Q: The target is a thioredoxin family protein from Micrococcales: MSDKTAMPDKTSMPDKTAMPDKTGAPAAMAKGAYVTYADYQSSMAMYQGSKVVLFFHASWCPDCRATDTALTGSAVPDGLTVVKVDYDTATELKQRYGITQQHTFVQVDPAGMSVKKWTGTKDGAAIKAQTT

The starting binder is: SSEEYERAWREEMMEMLVQIPEKLLNFGREQGDEEPFKELVELIKRLLEEELEDEELLREFKRKLREIMRKYPNLPEKVKEFYRRFMR

Here is the predicted structure of the unmutated complex.
């Protein structure tokens, strides 16, 4: 009595009933980072795999302090680099990006051009959600 | 409770205070009388850093703001709104 169950040894067939899975192989996302503008300038290539957001921070602004605390005390989401800019002293950057109040955020592209500007976000998840 | 009321009052005052430093500085430049506005803005920054806990500093700020309001009745509207809300 030979009851041999042959295992189907079919190398992959096209699976016509499967939908593409949007959760494909892990993306090589840059580690999330919260850095000073000086550090960003000195190592800009390190951050070009992520969305880069300038954060115009004033120490006298309570919302700025709360945001700074959140960015320091929690992991910044992967794929996001937040760059802390001193609102009181960054005259050239304020002129370049049209910054007229503290607690303003500017997403920049690799050439340093403004992609999007907004206010009011208070942690890394909220900041990343604003990026395009 | 009275503690919740005082916290809400303080938070509202700080929310309005963060909006006026740039307006005061611009107005002082427009008037050619920058120094008293710079002094007032420095008091505002100190008040915001200590979150309105220094009563003596708050009294000094109020005194200087009243002096400026008397000299410049046409201050920026946001400053006049602050004055009406908190300086009655």
């Amino acid at each position: 009595m030979s009851d041999k169950t042959a295992m189907p040894d079919k190398t992959s067939m096209p699976d016509k009933t499967a939908m593409p899975d949007k959760t494909g192989a892990p993306a090589a996302m840059a580690k999330g980072a919260y850095v000073t503008y000086a550090d960003y300038q000195s190592s800009m290539a390190m951050y070009q795999g992520s969305k880069v957001v300038l954060f115009f921070h004033a120490s006298w602004c309570p919302d700025c302090r709360a945001t700074d605390t959140a960015l320091t005390g929690s992991a910044v989401p992967d794929g996001l680099t937040v760059v802390k800019v001193d609102y009181d002293t960054a005259t050239e950057l304020k002129q370049r990006y049209g910054i007229t109040q503290q607690h303003t955020f500017v997403q920049v592209d690799p050439a340093g051009m403004s992609v999007k500007k907004w206010t009011g976000t208070k942690d890394g998840a909220a900041i990343k959600a604003q990026t395009t | 409770s009275s503690e919740e009321y005082e916290r809400a009052w303080r938070e509202e005052m700080m929310e309005m205070l963060v909006q006026i430093p740039e307006k005061l500085l611009n107005f002082g430049r427009e008037q050619g009388d920058e120094e008293p506005f710079k002094e007032l803005v420095e008091l505002i920054k100190r008040l915001l850093e200590e979150e309105l806990e220094d009563e003596e500093l708050l009294r000094e700020f109020k005194r200087k703001l009243r002096e400026i309001m008397r000299k410049y009745p046409n201050l920026p509207e946001k400053v006049k709104e602050f004055y009406r809300r908190f300086m009655r």

A: Every structure and outcome here comes from a computational prediction, not an assay.

Q: Up, down or flat: predicted binding after P21I?

A: Up, and this mutant becomes the incumbent. In the binder's first helix, Ile21 rests against the target's Trp60, as Pro21 did. Isoleucine probably offers the ring a better greasy surface and suits a helix better. The gain comes despite binder Val18 losing its backbone hydrogen bond to target Gln102.

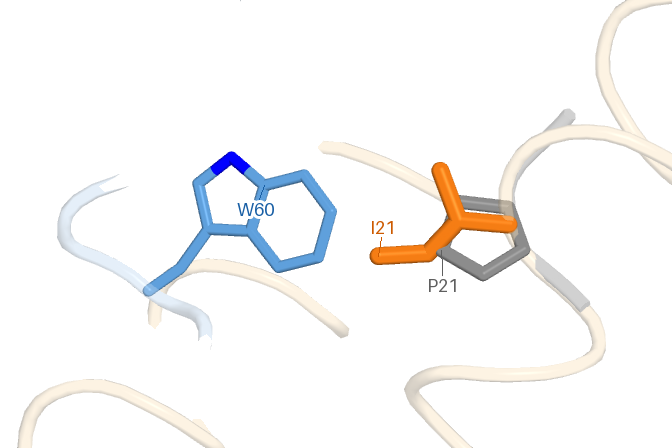
P21I beside target Trp60, with the old side chain gray, the new one orange and the target blue. In every panel, a dashed line is a polar contact in that particular model; the text counts only contacts that most of the models share.

Q: Is K45H/E49L likely to hurt the interaction?

A: Yes, badly, and no reliable complex is predicted. In the incumbent's second helix, Lys45 and Glu49 both lie against target Trp60, with Lys45 forming a salt bridge to target Asp88 and Glu49 a hydrogen bond to target Ser59. Histidine is shorter than lysine and mostly neutral, and leucine's side chain cannot hydrogen-bond, so either edit could be responsible.

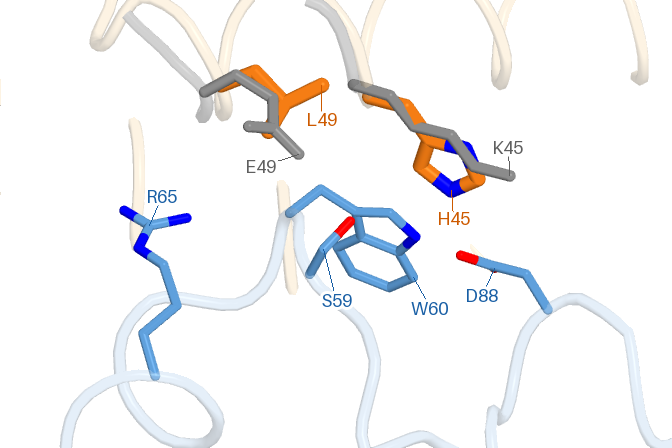
K45H/E49L with target Ser59, Trp60, Arg65 and Asp88.

Q: Does E22Y/E51W improve the modelled fit?

A: No, it is far worse, with no dependable placement. Binder Glu22, in the first helix, hydrogen-bonds to target Tyr87, while Glu51, in a loop, pairs with target Arg65. Replacing both acids with bulky rings plausibly removes polar anchors.

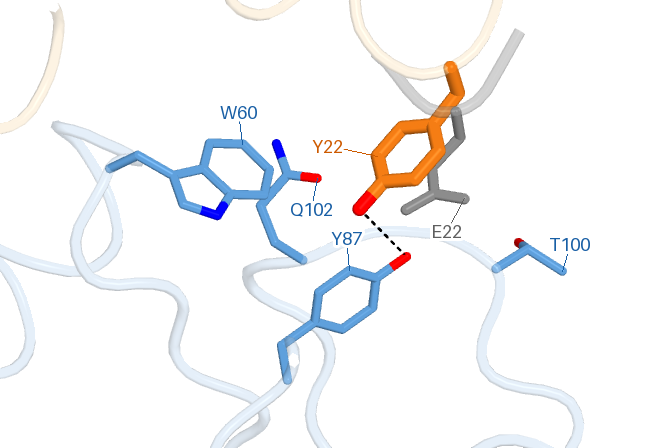
E22Y with target Trp60, Tyr87, Thr100 and Gln102.

Q: In the model, does V18I/K45M tighten or loosen the complex?

A: It loosens it greatly, leaving the binder's position uncertain. Val18, in the first helix, touches target Trp60, and isoleucine may crowd it. Methionine resembles lysine's stalk but has no charge for target Asp88.

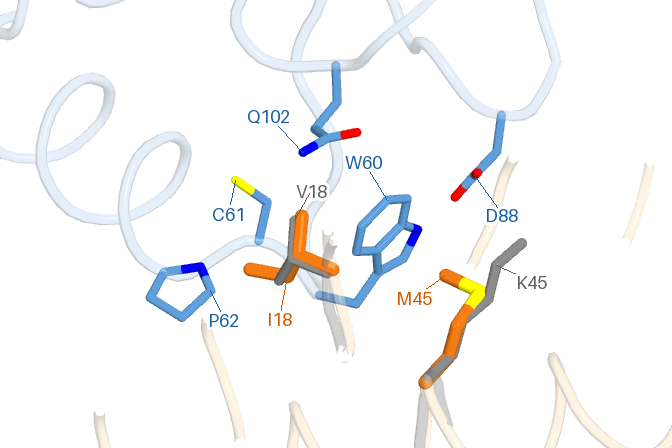
V18I/K45M laid onto the earlier pose, with target Trp60, Cys61 and Asp88.

Q: Which way does predicted binding go after L48Y/E49L?

A: Sharply down, without a trustworthy complex. Leu48, in the binder's second helix, sits against target Trp60, where tyrosine may be too large. Leu49 also gives up the hydrogen bond to target Ser59.

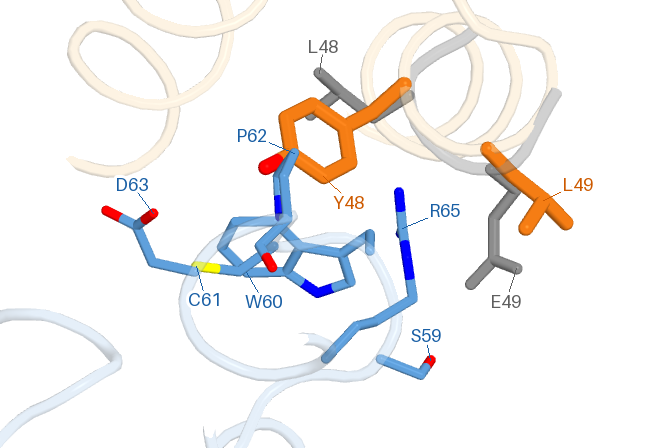
L48Y/E49L laid onto the earlier pose, with target Ser59, Trp60 and Pro62.

Q: Should I expect I21Y/K45E to hurt?

A: Yes, severely: the model cannot settle on an arrangement. Tyrosine adds bulk where Ile21 meets target Trp60, and Glu45 would face target Asp88 with a like charge, probably turning attraction into repulsion.

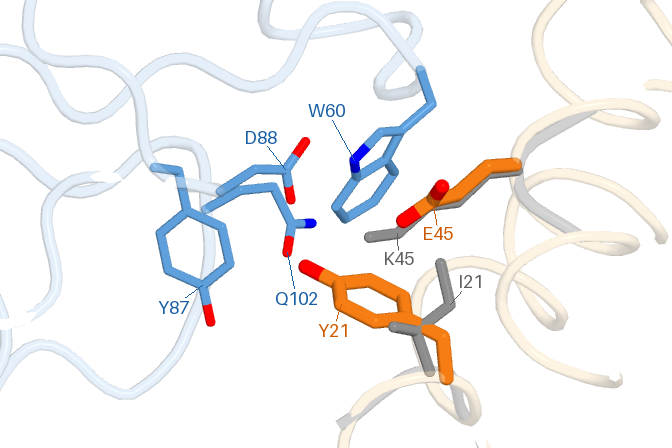
I21Y/K45E laid onto the earlier pose, with target Trp60, Tyr87 and Asp88.

Q: Does L47A/E51D improve complementarity?

A: Yes, predicted binding improves, making this the new incumbent. Asp51 keeps the salt bridge to target Arg65, perhaps holding it more steadily with a shorter side chain. Position 47, in the binder's second helix, has no consistent target contact before or after. The two edits' contributions cannot be separated.

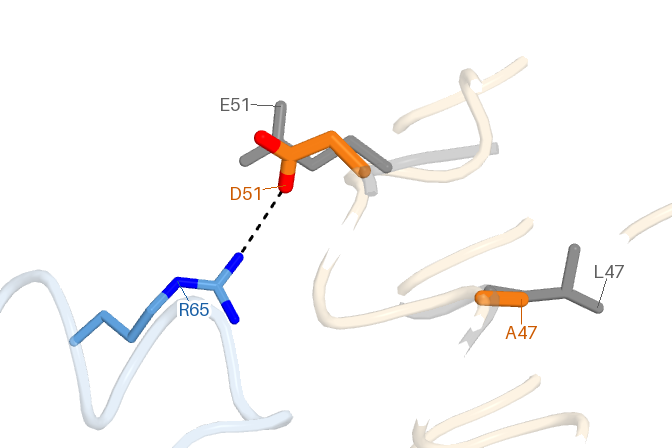
L47A/E51D with target Arg65.

Q: Is the modelled complex tighter or looser with L48E/D51W?

A: Much looser, and no convincing arrangement emerges. Glutamate puts a charge where Leu48 covers target Trp60, and tryptophan removes the acid facing target Arg65. Both look like poor chemical matches.

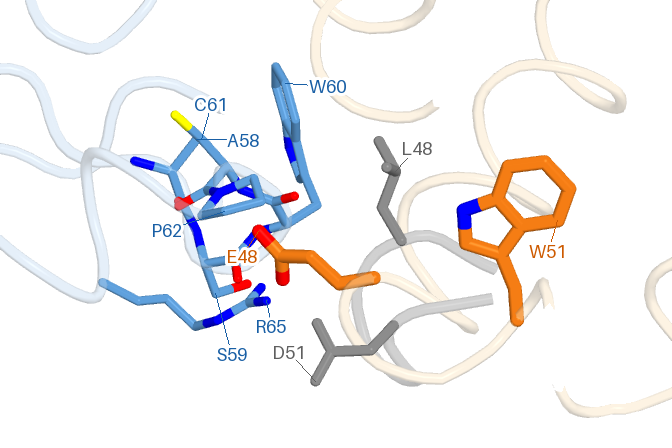
L48E/D51W laid onto the earlier pose, with target Trp60, Pro62 and Arg65.

Q: Up, down or flat for I21P/I44A?

A: About flat in the prediction, so the incumbent stays. Pro21 still touches target Trp60, and Val18 regains its backbone bond to target Gln102. Position 44, in the binder's second helix, makes no lasting target contact either way. Since isoleucine was favored at 21 earlier, Ala44 may be offsetting a loss.

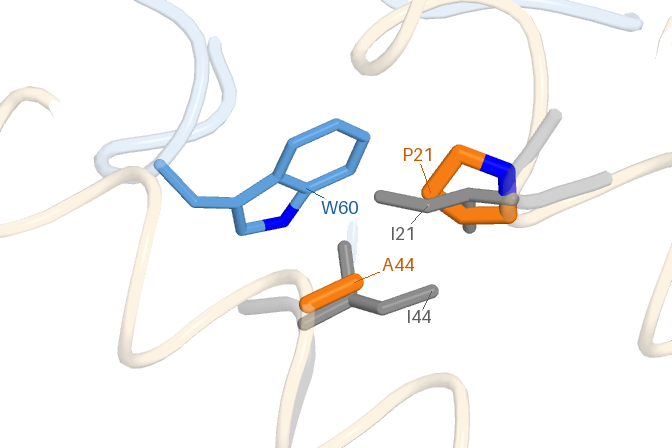
I21P/I44A with target Trp60.

Q: Is K38E/I44A likely to weaken the interaction?

A: No, it should help, and this mutant takes over as incumbent. Both positions are in the binder's second helix, and neither steadily touches the target before or after, so contacts don't explain the gain. An effect on the binder's own charge or helix packing is possible.

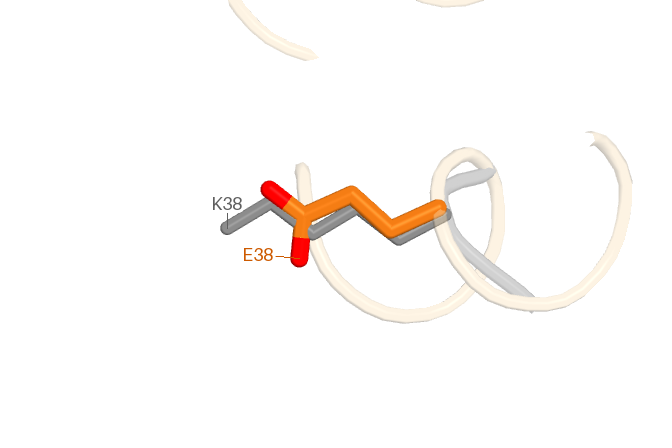
K38E, with no target residue close enough to be drawn.

Q: Does V18W/L48A make a better predicted interface?

A: No, a far worse one, with no secure placement. In the incumbent, Val18 nestles against target Trp60 and Cys61, where tryptophan may not fit. Alanine, meanwhile, removes most of the surface that Leu48 offers that same Trp60.

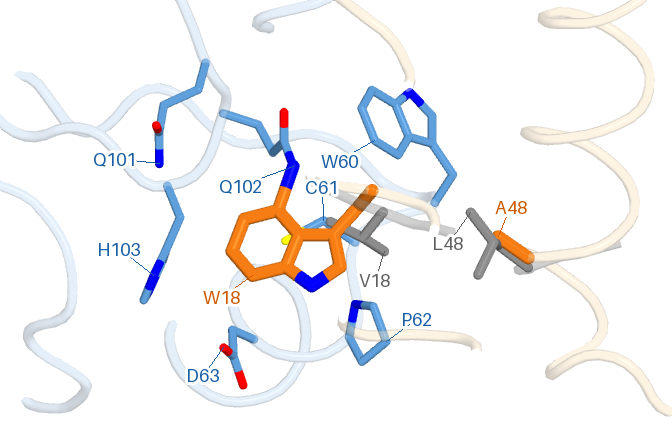
V18W/L48A with target Trp60, Cys61, Pro62 and Gln102.

Q: Does I21P/A44I tighten or loosen the modelled complex?

A: It loosens it. Pro21 keeps contact with target Trp60 and Val18's backbone bond to target Gln102 returns, while Ile44 makes no steady target contact. The result fits a preference for Ile21, Ala44 or both, and suggests that the backbone bond is no guide to a better design.

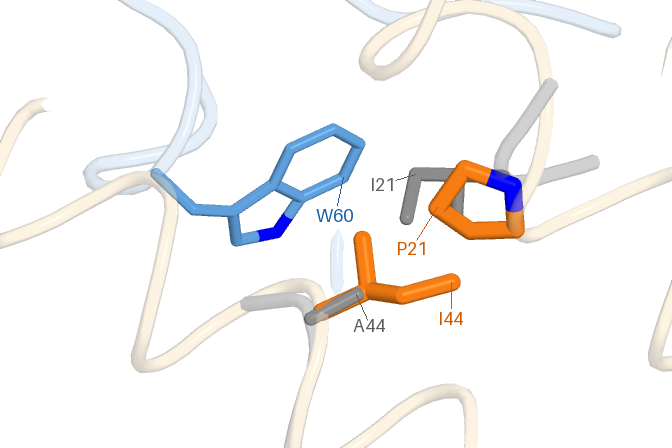
I21P/A44I with target Trp60.

Q: Up, down or flat for L48Y/E49L on the present incumbent?

A: Far down again in the prediction, with no reliable complex. The intervening edits do not rescue this pair, which still disturbs Leu48 against target Trp60 and Glu49 against target Ser59 and Trp60.

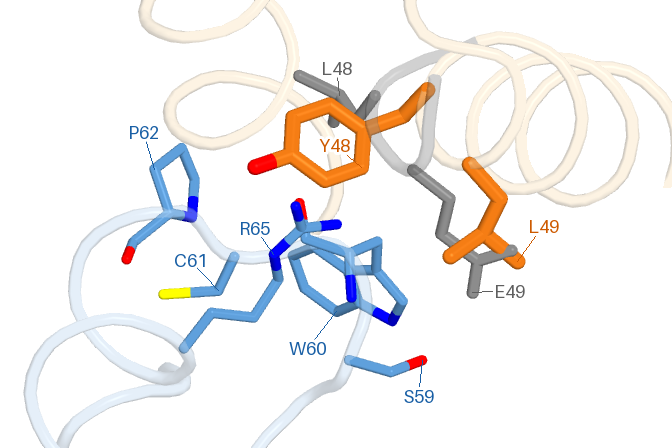
L48Y/E49L with target Ser59, Trp60 and Pro62.

Q: Would K45L/E49R be expected to hurt?

A: Yes, heavily, leaving the docking uncertain. Leucine cannot replace Lys45's salt bridge to target Asp88, and arginine reverses the charge beside target Ser59. Every mutant lacking Lys45 has fared very poorly, which suggests it matters, though each carries a second edit.

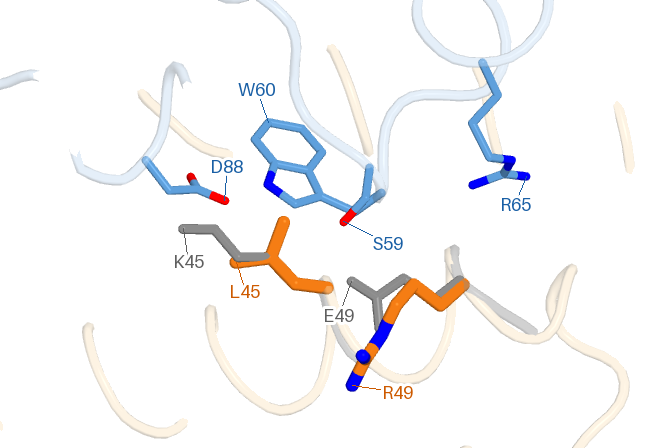
K45L/E49R laid onto the earlier pose, with target Ser59, Trp60, Arg65 and Asp88.

Q: Does E22K/L48I improve the fit?

A: No, predicted binding is far worse. Lys22 trades the hydrogen bond to target Tyr87 for one to the backbone of target Thr100. Ile48 touches target Trp60 and now Pro62, and both it and Glu49 gain backbone hydrogen bonds to target Arg65. The new contacts don't explain the drop; losing the Tyr87 bond or changing leucine's shape may outweigh them.

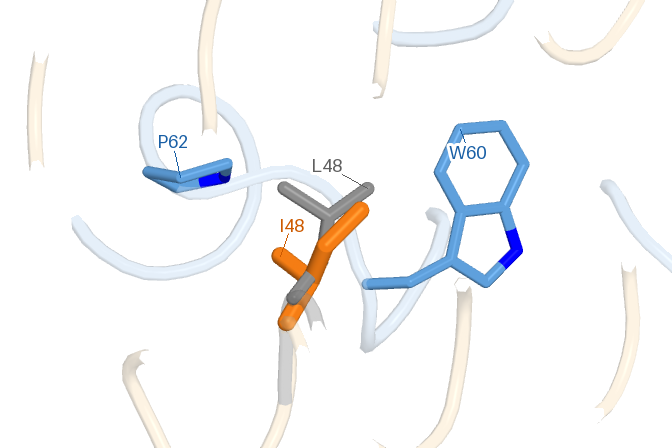
L48I with target Trp60 and Pro62.

Q: In the model, is the complex tighter or looser after V18T/K45T?

A: Far looser, with no well-defined position for the binder. Threonine is about valine's size but brings a hydroxyl to the nonpolar contact with target Trp60 and Cys61. At 45 it is uncharged and probably too short to reach target Asp88.

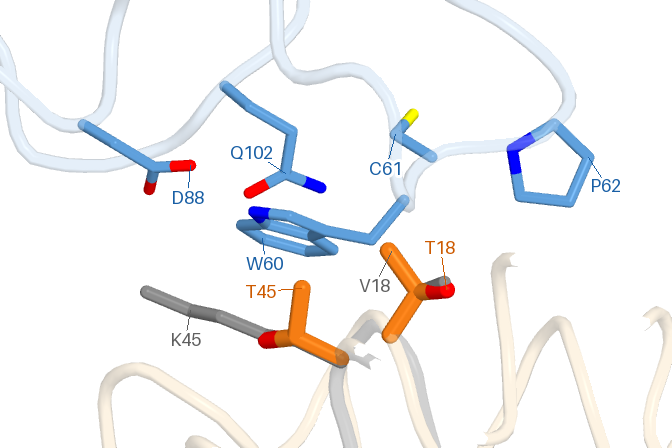
V18T/K45T laid onto the earlier pose, with target Trp60, Cys61 and Asp88.

Q: And predicted binding after E49L/D51Y: up, down or flat?

A: Down. Leu49 still lies against target Ser59 and Trp60 but loses the hydrogen bond. Tyr51 leans on target Arg65 and hydrogen-bonds to it, apparently an incomplete substitute for the salt bridge. Because the complex survives with Leu49, that edit alone probably doesn't account for the earlier collapses.

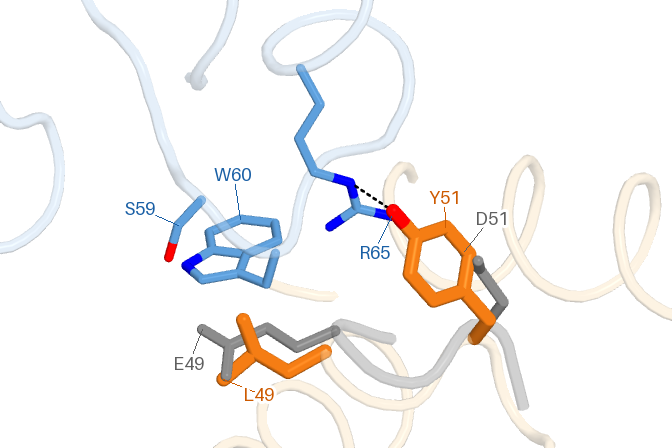
E49L/D51Y with target Ser59, Trp60 and Arg65.

Q: Which design is best overall?

A: The incumbent carrying P21I, K38E, I44A, L47A and E51D. It is predicted to bind far better than the start, with a confidently modelled interface.

Its sequence is: SSEEYERAWREEMMEMLVQIIEKLLNFGREQGDEEPFEELVELAKRALEEDLEDEELLREFKRKLREIMRKYPNLPEKVKEFYRRFMR

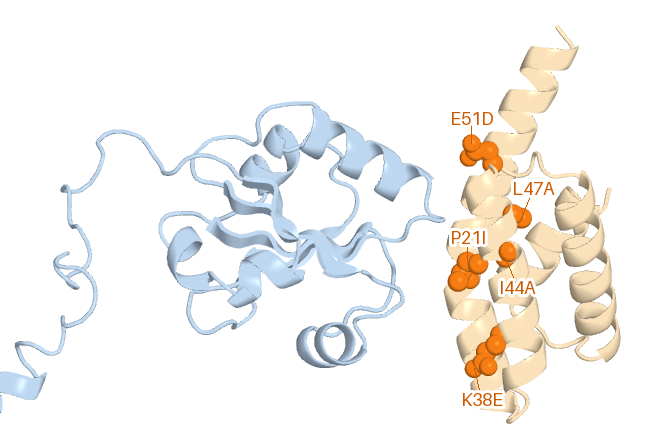
The final complex, with the target pale blue, the binder pale orange and side chains that differ from the start as orange spheres.

Q: What does this target want from a binder?

A: The predictions favor surrounding the target's Trp60 with medium-sized nonpolar side chains, namely binder Val18, Ile21 and Leu48, together with the stalks of Lys45 and Glu49. Around that patch they favor matched polar partners: binder Lys45 for target Asp88, Glu22 for target Tyr87, Glu49 for target Ser59, and an acid at 51, aspartate in the best design, for target Arg65. Glu38, Ala44 and Ala47 accompany gains without steady target contact.

They disfavor large aromatic replacements at the interface, removing or reversing its charges, and shrinking the nonpolar residues or making them polar. Only P21I was tried alone, so the other preferences are inferred from paired edits.